# Swapping residues in a nanobody against a Legionella DUF2795 protein

The target is a DUF2795 domain-containing protein from Legionella.

Target sequence: MSRSQDINPIEVQKYLKGINFPASKQNIIDCAKKNGAPSEVVDTIKNIKEEQFSSPTDISKHINKH

Starting nanobody, numbered sequentially along the chain: QVQLQESGGGLVQAGGSLRLSCAASGSLSSDALMTWYRQAPGKQREWVATMFGDGGTQYASSVEGRFTLSRDNAKNTVYLQMNSLKPEDTAVYYCNLFQDRIEYWGQGTQVTVSS

Computed backbone of the complex, before any changes:
């Protein structure tokens, strides 16, 4: 992975195995770290404006949005 | 531009089954997310289940074990098999596609589960 802004949303979803919804951004970050996500993935999640997510699709919609 | 058409809703007794279909008017990409949401009267829309482009699935805890997603790639259609239906499953069910950064919604299909 060369840049956090270029992360494919599907690649982020791979690190979210076991996540429950609704979920906070911090829940998503913690889940990603537990599943071994590299810093680029974690930074991508941190950059999402939304603080609450109701579905896997909801996460993907907002990845790489500024 | 993709259009989504839900079908398969109806009235069923508690304990019964229904299969919902969501047919897309165009090809689904390998990165497509197909999601079912539902909305009961007076409640917020809630997530039911999602199928990822690789065929993986996730379910809300309230439906896991009772609802199953499948798809027919030749027909660009995703199915939601709903078994062991309960009155609390009564809602309008909406199909959602997220593909190529664009979100598409169907018009919804009513599912009513009588006690």
């Amino acid at each position: 992975m060369s840049r956090s802004q270029d992360i494919n949303p599907i690649e982020v979803q791979k690190y979210l195995k076991g996540i429950n919804f609704p979920a906070s951004k911090q829940n998503i970050i913690d889940c990603a770290k537990k599943n071994g996500a590299p810093s680029e993935v974690v930074d991508t999640i941190k950059n999402i404006k939304e603080e609450q997510f109701s579905s896997p699709t909801d996460i993907s919609k907002h990845i790489n949005k500024h | 531009q993709v259009q989504l058409q839900e079908s398969g809703g109806g009235l069923v007794q508690a304990g019964g089954s229904l299969r919902l279909s969501c047919a897309a008017s165009g090809s689904l990409s390998s990165d497509a997310l197909m999601t079912w949401y539902r909305q009961a009267p007076g409640k917020q829309r809630e997530w039911v289940a999602t199928m990822f482009g690789d065929g993986g699935t996730q379910y809300a805890s309230s439906v896991e074990g009772r609802f199953t997603l499948s798809r027919d790639n030749a027909k660009n259609t995703v199915y939601l098999q709903m078994n062991s239906l309960k009155p609390e499953d009564t809602a309008v069910y909406y199909c959602n596609l997220f593909q190529d950064r664009i979100e598409y919604w169907g018009q919804g299909t009513q599912v009513t589960v009588s006690s």

All structures and outcomes here come from computation, and none has been measured experimentally.

## Asn96→Thr, Phe98→Gln and Glu103→Trp

The first design changes three residues in the nanobody's CDR3. Asn96 grazes target Thr57, Phe98 rests against target Thr57, Ser60 and Lys61, and Glu103 forms a salt bridge with that lysine.

Predicted binding is greatly reduced, and the starting sequence remains the working design. The variant cannot be placed reliably on the target. Losing an aromatic ring and a charge pair together may be responsible, but the swaps cannot be judged separately.

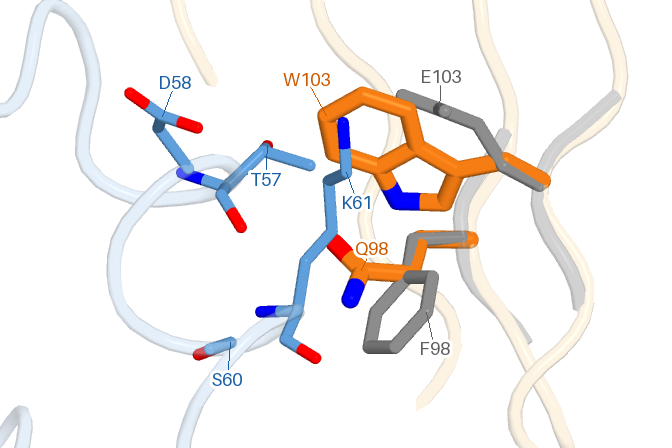
Phe98→Gln and Glu103→Trp laid onto the earlier pose near target Thr57, Asp58, Ser60 and Lys61, with old side chains gray, new ones orange and target residues blue. Dashes in these pictures mark polar contacts in a single prediction; some don't hold up in repeat predictions, and the text doesn't count them.

## Phe98→Val

This design alters only Phe98, replacing the ring that covers target Thr57, Ser60 and Lys61.

It is expected to be a weaker binder and is set aside. Again, no dependable pose emerges. Valine is hydrophobic but short, so this position probably needs size as well as nonpolar character.

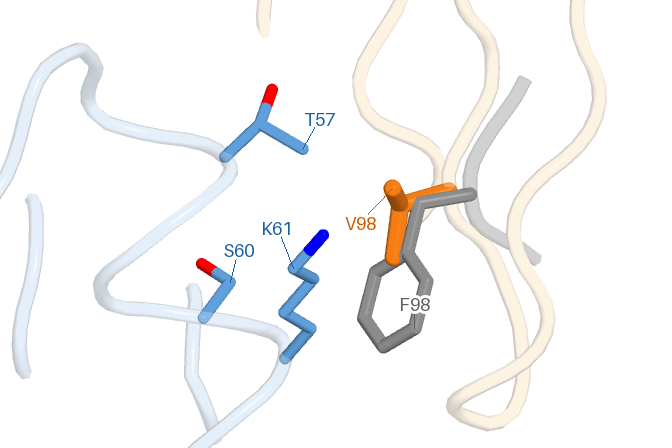
Phe98→Val beside target Thr57, Ser60 and Lys61.

## Asp31→Trp

In CDR1, Asp31 lies against target Ile10, and this swap puts a large aromatic group in its place.

Predicted binding is essentially unchanged, so the working design keeps aspartate. Tryptophan only brushes target Asn8 and Ile10, apparently burying too little of its ring to help.

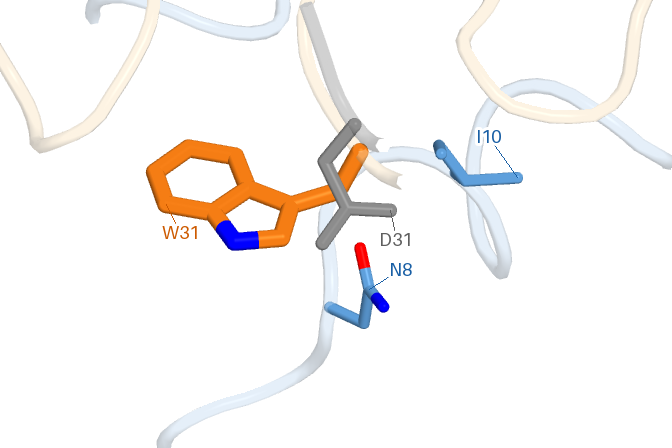
Asp31→Trp with target Asn8 and Ile10.

## Gln58→Met, Phe98→Trp and Asp100→Arg

Gln58 in CDR2 makes faint contact with target Leu16, Ile19, Phe21 and Pro56. In CDR3, Phe98 covers target Thr57, Ser60 and Lys61, while Asp100 has no regular partner.

Together the swaps are predicted to improve binding, and all three enter the working design. Met58 settles against target Leu16 and Pro56, a nonpolar patch that plausibly suits methionine better than an amide. Trp98 keeps a ring against target Thr57 and Lys61, and Arg100 makes no lasting contact. The gain comes although the nanobody's Arg101 loses its hydrogen bond to the target backbone at Ser60, and it cannot be assigned to any one swap.

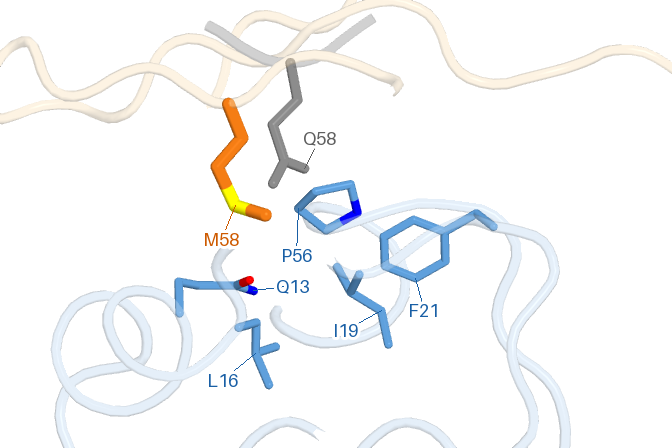
Gln58→Met among target Gln13, Leu16, Ile19, Phe21 and Pro56.

## Ile102→Val

This swap trims one carbon from Ile102, a CDR3 residue with no consistent target contact.

Predicted binding stays about level, and isoleucine is retained. Valine does not engage the target either, so the interface probably has little way to register the change.

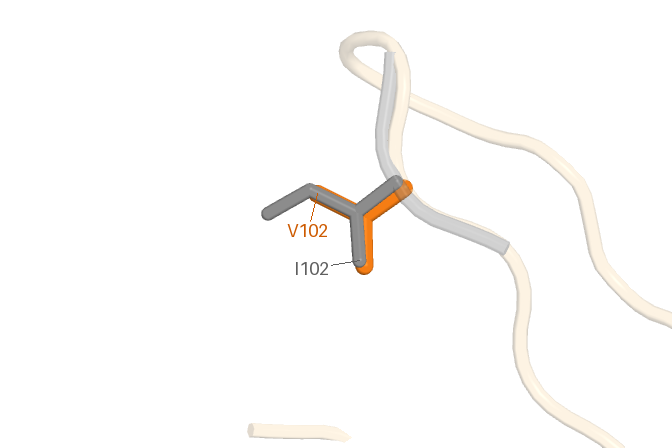
Ile102→Val, with no target residue close enough to be drawn.

## Trp98→Gln and Glu103→Gln

Two CDR3 residues become glutamine: Trp98, which leans on target Thr57 and Lys61, and Glu103, which lies along that lysine and pairs with its charge.

The pair is predicted to impair binding severely and is dropped. The bound arrangement becomes uncertain. Glutamine supplies neither a broad ring nor a negative charge, so the likely problem resembles that of the first design, with both holds on target Lys61 removed at once.

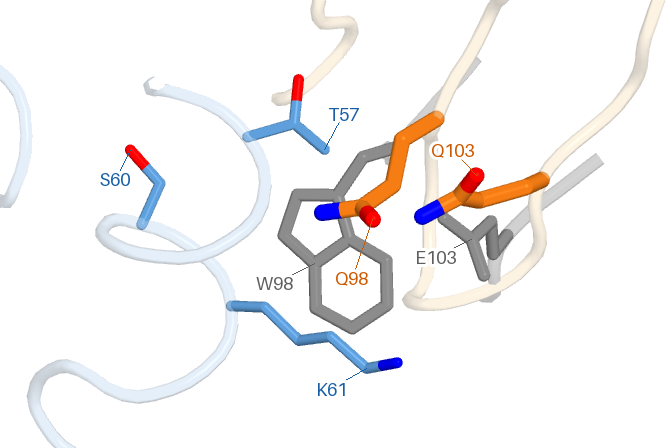
Trp98→Gln and Glu103→Gln near target Thr57, Ser60 and Lys61.

## Asp54→Glu and Asn96→Tyr

Both original residues make only marginal contact, Asp54 in CDR2 with target Ile10 and Asn96 in CDR3 with target Thr57.

Predicted binding is reduced, and neither swap is kept. Glu54 finds no stable partner, while Tyr96 presses against target Thr57. Meanwhile, the nanobody's Trp98 loses that threonine, Phe52 loses target Pro56, and Arg101 loses its bond to the target backbone at Lys61. The added ring may crowd its neighbours, gaining contact at their expense.

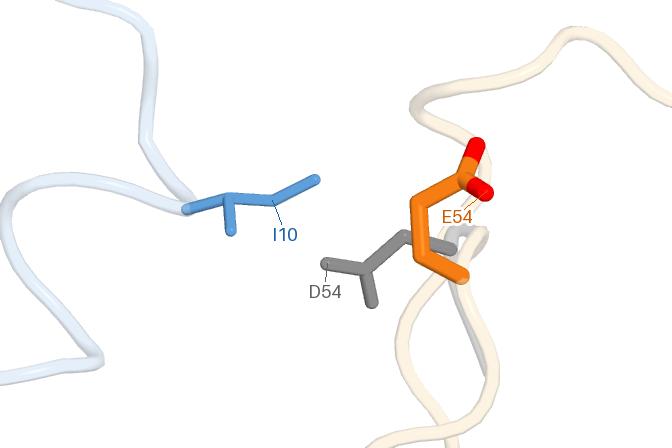
Asp54→Glu near target Ile10.

## Leu33→Tyr, Asp54→Pro and Asn96→Phe

Leu33 in CDR1 sits against target Thr57, which the nanobody's Asn96 also skims. Asp54 just reaches target Ile10.

A weaker binder is expected, so the working design stands. Tyr33 contacts target Thr57 and Ser60 and hydrogen-bonds to the serine, Phe96 also meets Thr57, and Pro54 has no regular contact. However, the nanobody's Phe52 loses target Pro56, and Glu103 fits less closely against target Lys61. Crowding at 96 or a proline-stiffened CDR2 could mask a useful change at 33.

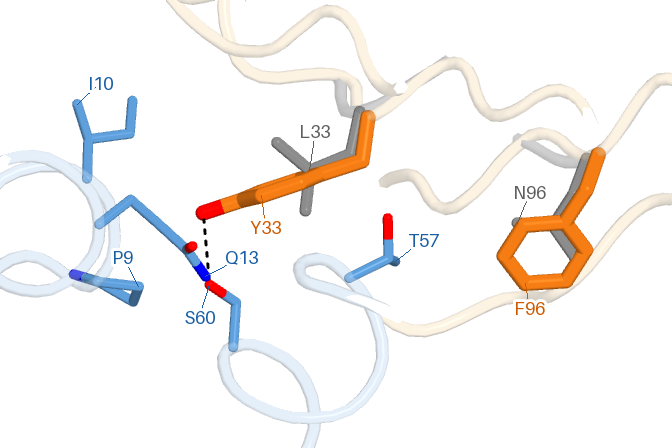
Leu33→Tyr and Asn96→Phe with target Pro9, Ile10, Gln13, Thr57 and Ser60.

## Thr50→Gln, Asp54→Met and Trp98→Leu

In CDR2, Thr50 rests on target Pro56 and Asp54 grazes target Ile10. Trp98 in CDR3 covers target Thr57 and Lys61.

Predicted binding falls sharply, and the swaps are discarded. Gln50 and the framework's Tyr37 gain hydrogen bonds to target Thr57, Leu98 contacts target Ser60 and Lys61, and Met54 has no steady partner. The nanobody's Phe52 trades target Pro56 for Lys14, and Arg101 loses its bond to target Lys61. The new hydrogen bonds apparently cannot make up for a disturbed fit around the proline and the missing ring at 98.

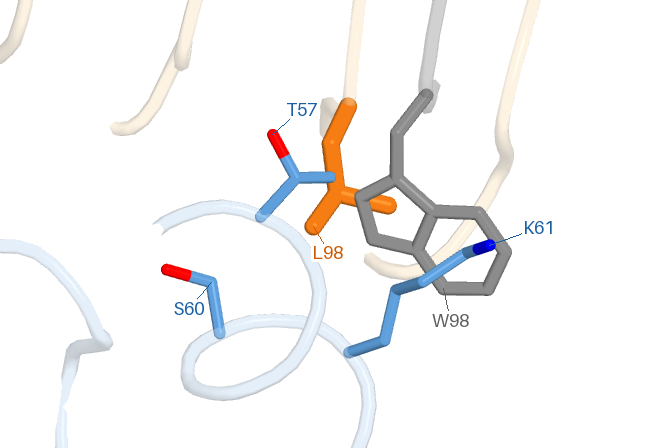
Trp98→Leu beside target Thr57, Ser60 and Lys61.

## Phe52→Leu and Asp54→Ser

Both swaps fall in CDR2, where Phe52 contacts target Gln13 and Pro56 and Asp54 lightly touches target Ile10.

This design is expected to be a stronger binder and becomes the working design. Leu52 lies against target Ile10 and Gln13, while Ser54 makes no persistent contact. The nanobody's Glu103 loses some close contact with target Lys61. Leucine may fit beside the isoleucine better than a flat ring does, although removing the charge at 54 could also contribute.

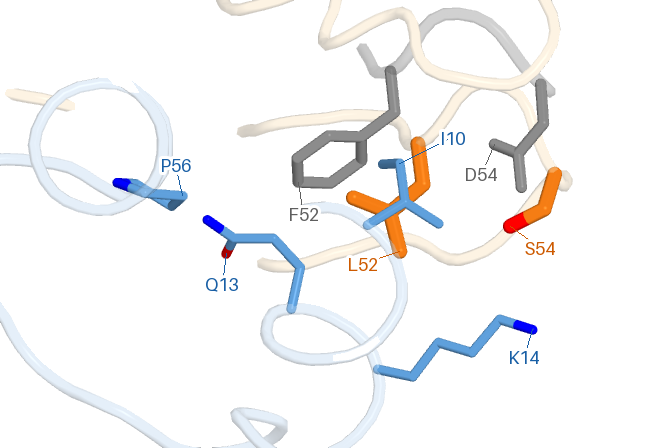
Phe52→Leu and Asp54→Ser with target Ile10, Gln13, Lys14 and Pro56.

## Asp31→Asn, Tyr59→Trp and Trp98→Pro

This design changes all three CDRs. Asp31 now only brushes target Asn8 and Ile10, Tyr59 skims target Ile19, and Trp98 lies against target Thr57 and Lys61.

The combination is predicted to impair binding heavily and is not carried forward. No convincing bound pose is found. Proline at 98 is the main suspect, since it removes the aromatic surface and constrains the backbone, but the other swaps may share the blame.

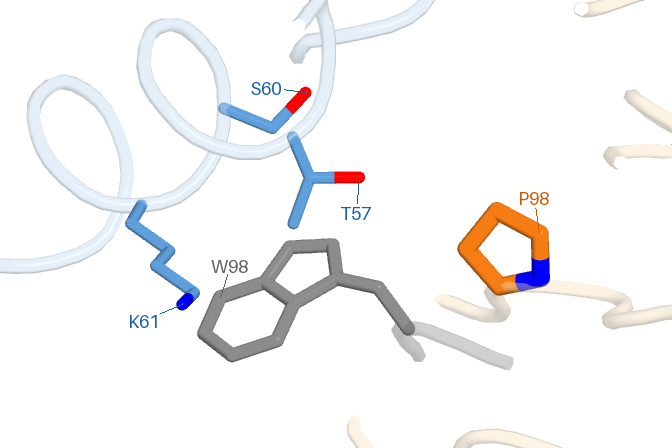
Trp98→Pro near target Thr57, Ser60 and Lys61.

## Asp31→Glu, Leu33→Ile and Arg101→Ser

In CDR1, Asp31 grazes target Asn8 and Ile10, and Leu33 contacts target Thr57. Arg101 in CDR3 hydrogen-bonds to the target backbone at Lys61 and Ile63.

A much weaker binder is expected, leaving the working design as it is. Glu31 gains a hydrogen bond to target Asn8 and closer contact with Ile10. However, Ile33 only skims target Thr57 and Ser60, and Ser101 no longer holds the target. The losses at 33 and 101 probably outweigh any gain at 31.

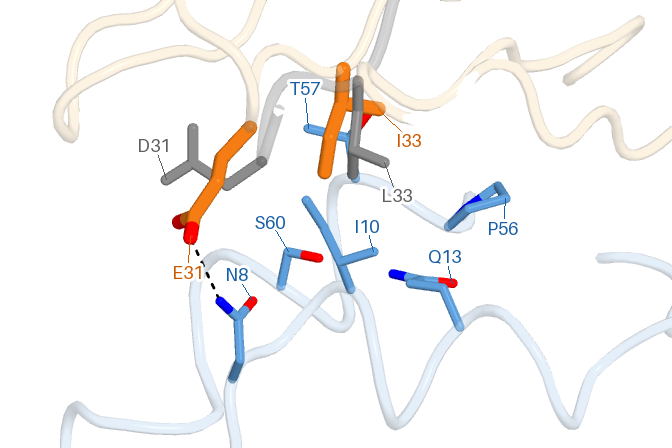
Leu33→Ile and Asp31→Glu with target Asn8, Ile10, Gln13, Pro56, Thr57 and Ser60.

## Leu33→His

Here the only swap is at Leu33, whose nonpolar side chain rests against target Thr57.

Predicted binding is improved, and histidine joins the working design. His33 contacts target Thr57 and Ser60 and hydrogen-bonds to the serine, which the nanobody's Trp98 now reaches too. A polar ring seems well matched to these hydroxyl-bearing residues. Tyr33 made similar contacts earlier, but its accompanying swaps prevent a fair comparison.

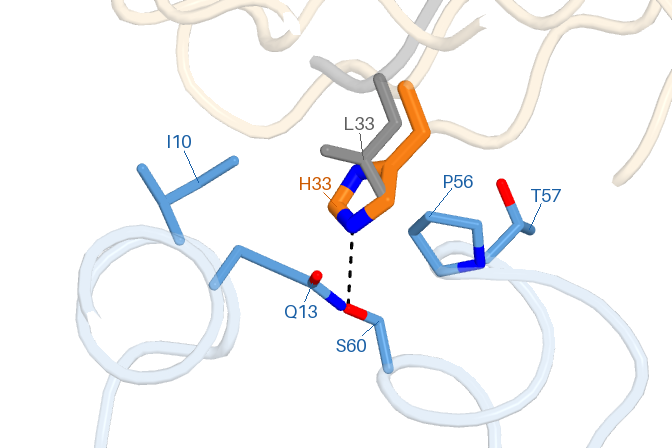
Leu33→His with target Ile10, Gln13, Pro56, Thr57 and Ser60.

## His33→Ile

This swap replaces His33, which lies against target Thr57 and Ser60 and hydrogen-bonds to the latter.

Predicted binding is strongly reduced, so histidine stays. Ile33 makes only glancing contact with both residues, and the nanobody's Leu52 loses target Ile10. Isoleucine's side chain cannot form the hydrogen bond, and its branching near the backbone may also fit poorly, since leucine maintained firmer contact with target Thr57.

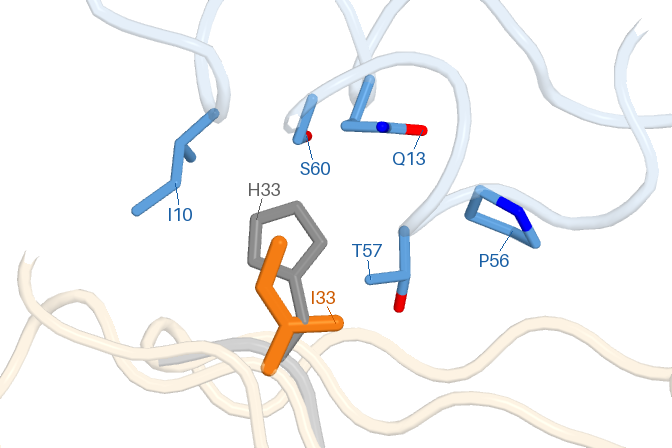
His33→Ile with target Ile10, Gln13, Pro56, Thr57 and Ser60.

## Arg101→Trp

Arg101 in CDR3, now hydrogen-bonded to the target backbone at Lys61, is exchanged for tryptophan.

The design is expected to be a far weaker binder and is passed over. The nanobody adopts a different pose, with Trp101 against target Lys14, Leu16 and Lys17. Arginine's long, flexible hydrogen-bond donor probably helps hold the original orientation in a way that a rigid ring cannot.

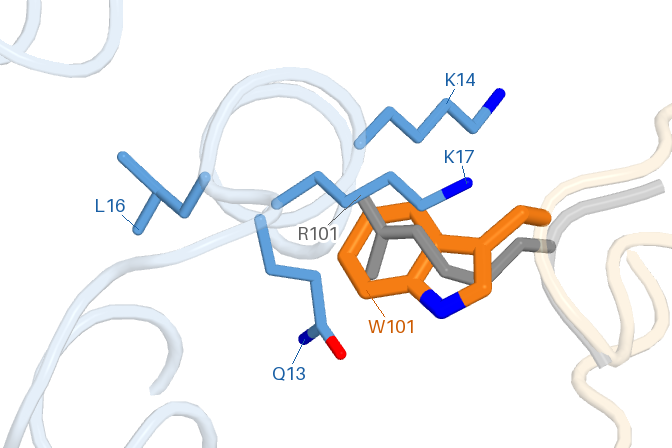
Arg101→Trp with the old binder laid onto the new pose, near target Gln13, Lys14, Leu16 and Lys17.

## Leu52→Phe and Arg101→Asn

Leu52 in CDR2 contacts target Ile10 and Gln13, while Arg101 in CDR3 bonds to the target backbone at Lys61.

These swaps are predicted to impair binding substantially, and neither is adopted. Phe52 returns to target Gln13 and Pro56, the nanobody's Thr50 loses that proline, and Asn101 has no lasting contact. Asparagine is probably too short to stand in for arginine, though the reversal at 52 may add to the loss.

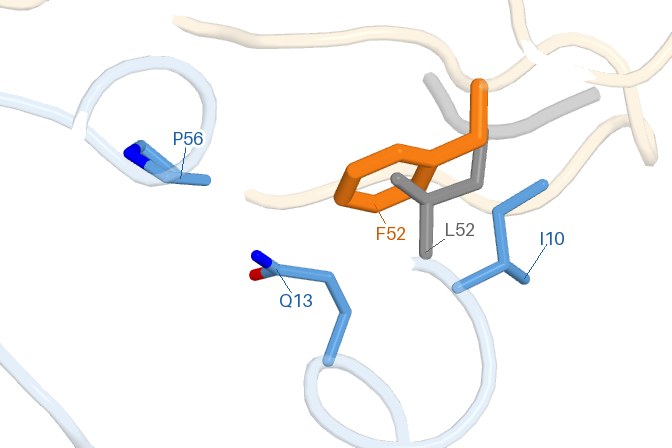
Leu52→Phe with target Ile10, Gln13 and Pro56.

## The final design and what the target favors

The best design overall carries Leu33→His, Phe52→Leu, Asp54→Ser, Gln58→Met, Phe98→Trp and Asp100→Arg. Its interface is confidently modelled, and it is expected to be a much stronger binder than the starting nanobody.

Final sequence: QVQLQESGGGLVQAGGSLRLSCAASGSLSSDAHMTWYRQAPGKQREWVATMLGSGGTMYASSVEGRFTLSRDNAKNTVYLQMNSLKPEDTAVYYCNLWQRRIEYWGQGTQVTVSS

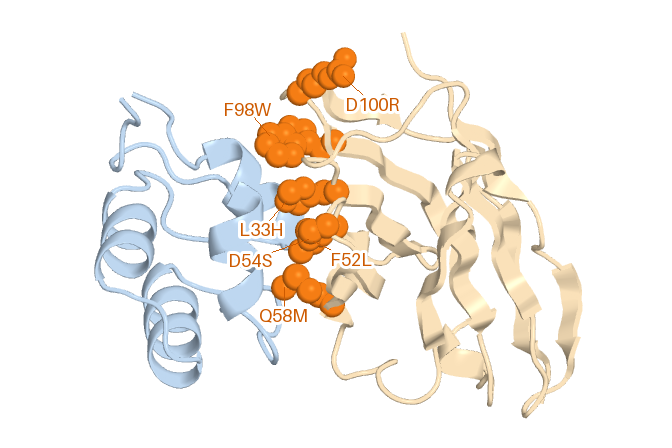
The whole final complex, with the target pale blue, the binder pale orange and side chains that differ from the start as orange spheres.

The predictions favor a close fit to the target helix bearing Thr57, Ser60 and Lys61. On the nanobody, that means a large aromatic residue at 98, histidine at 33 to bond with target Ser60, and arginine at 101 to reach the target backbone. Glu103 supplies a salt bridge to target Lys61, although it was never swapped alone.

Nearby, the favored side chains are nonpolar: Leu52 against target Ile10 and Gln13, and Met58 against target Gln13, Leu16 and Pro56. Both arrived alongside other swaps, so their individual value is less certain. The nanobody's Trp47 and Thr50 also rest on target Pro56, while its Thr35, Tyr37 and Ser61 hydrogen-bond to target Thr57, Ser55 and Asn20, respectively.

Nanobody positions 31, 54, 100 and 102 offer little direct contact in the final design. The predictions argue against non-aromatic residues at 98, isoleucine at 33, replacing Arg101 and, more tentatively, bulky rings at 96. They favor new contacts that leave the neighbouring ones intact.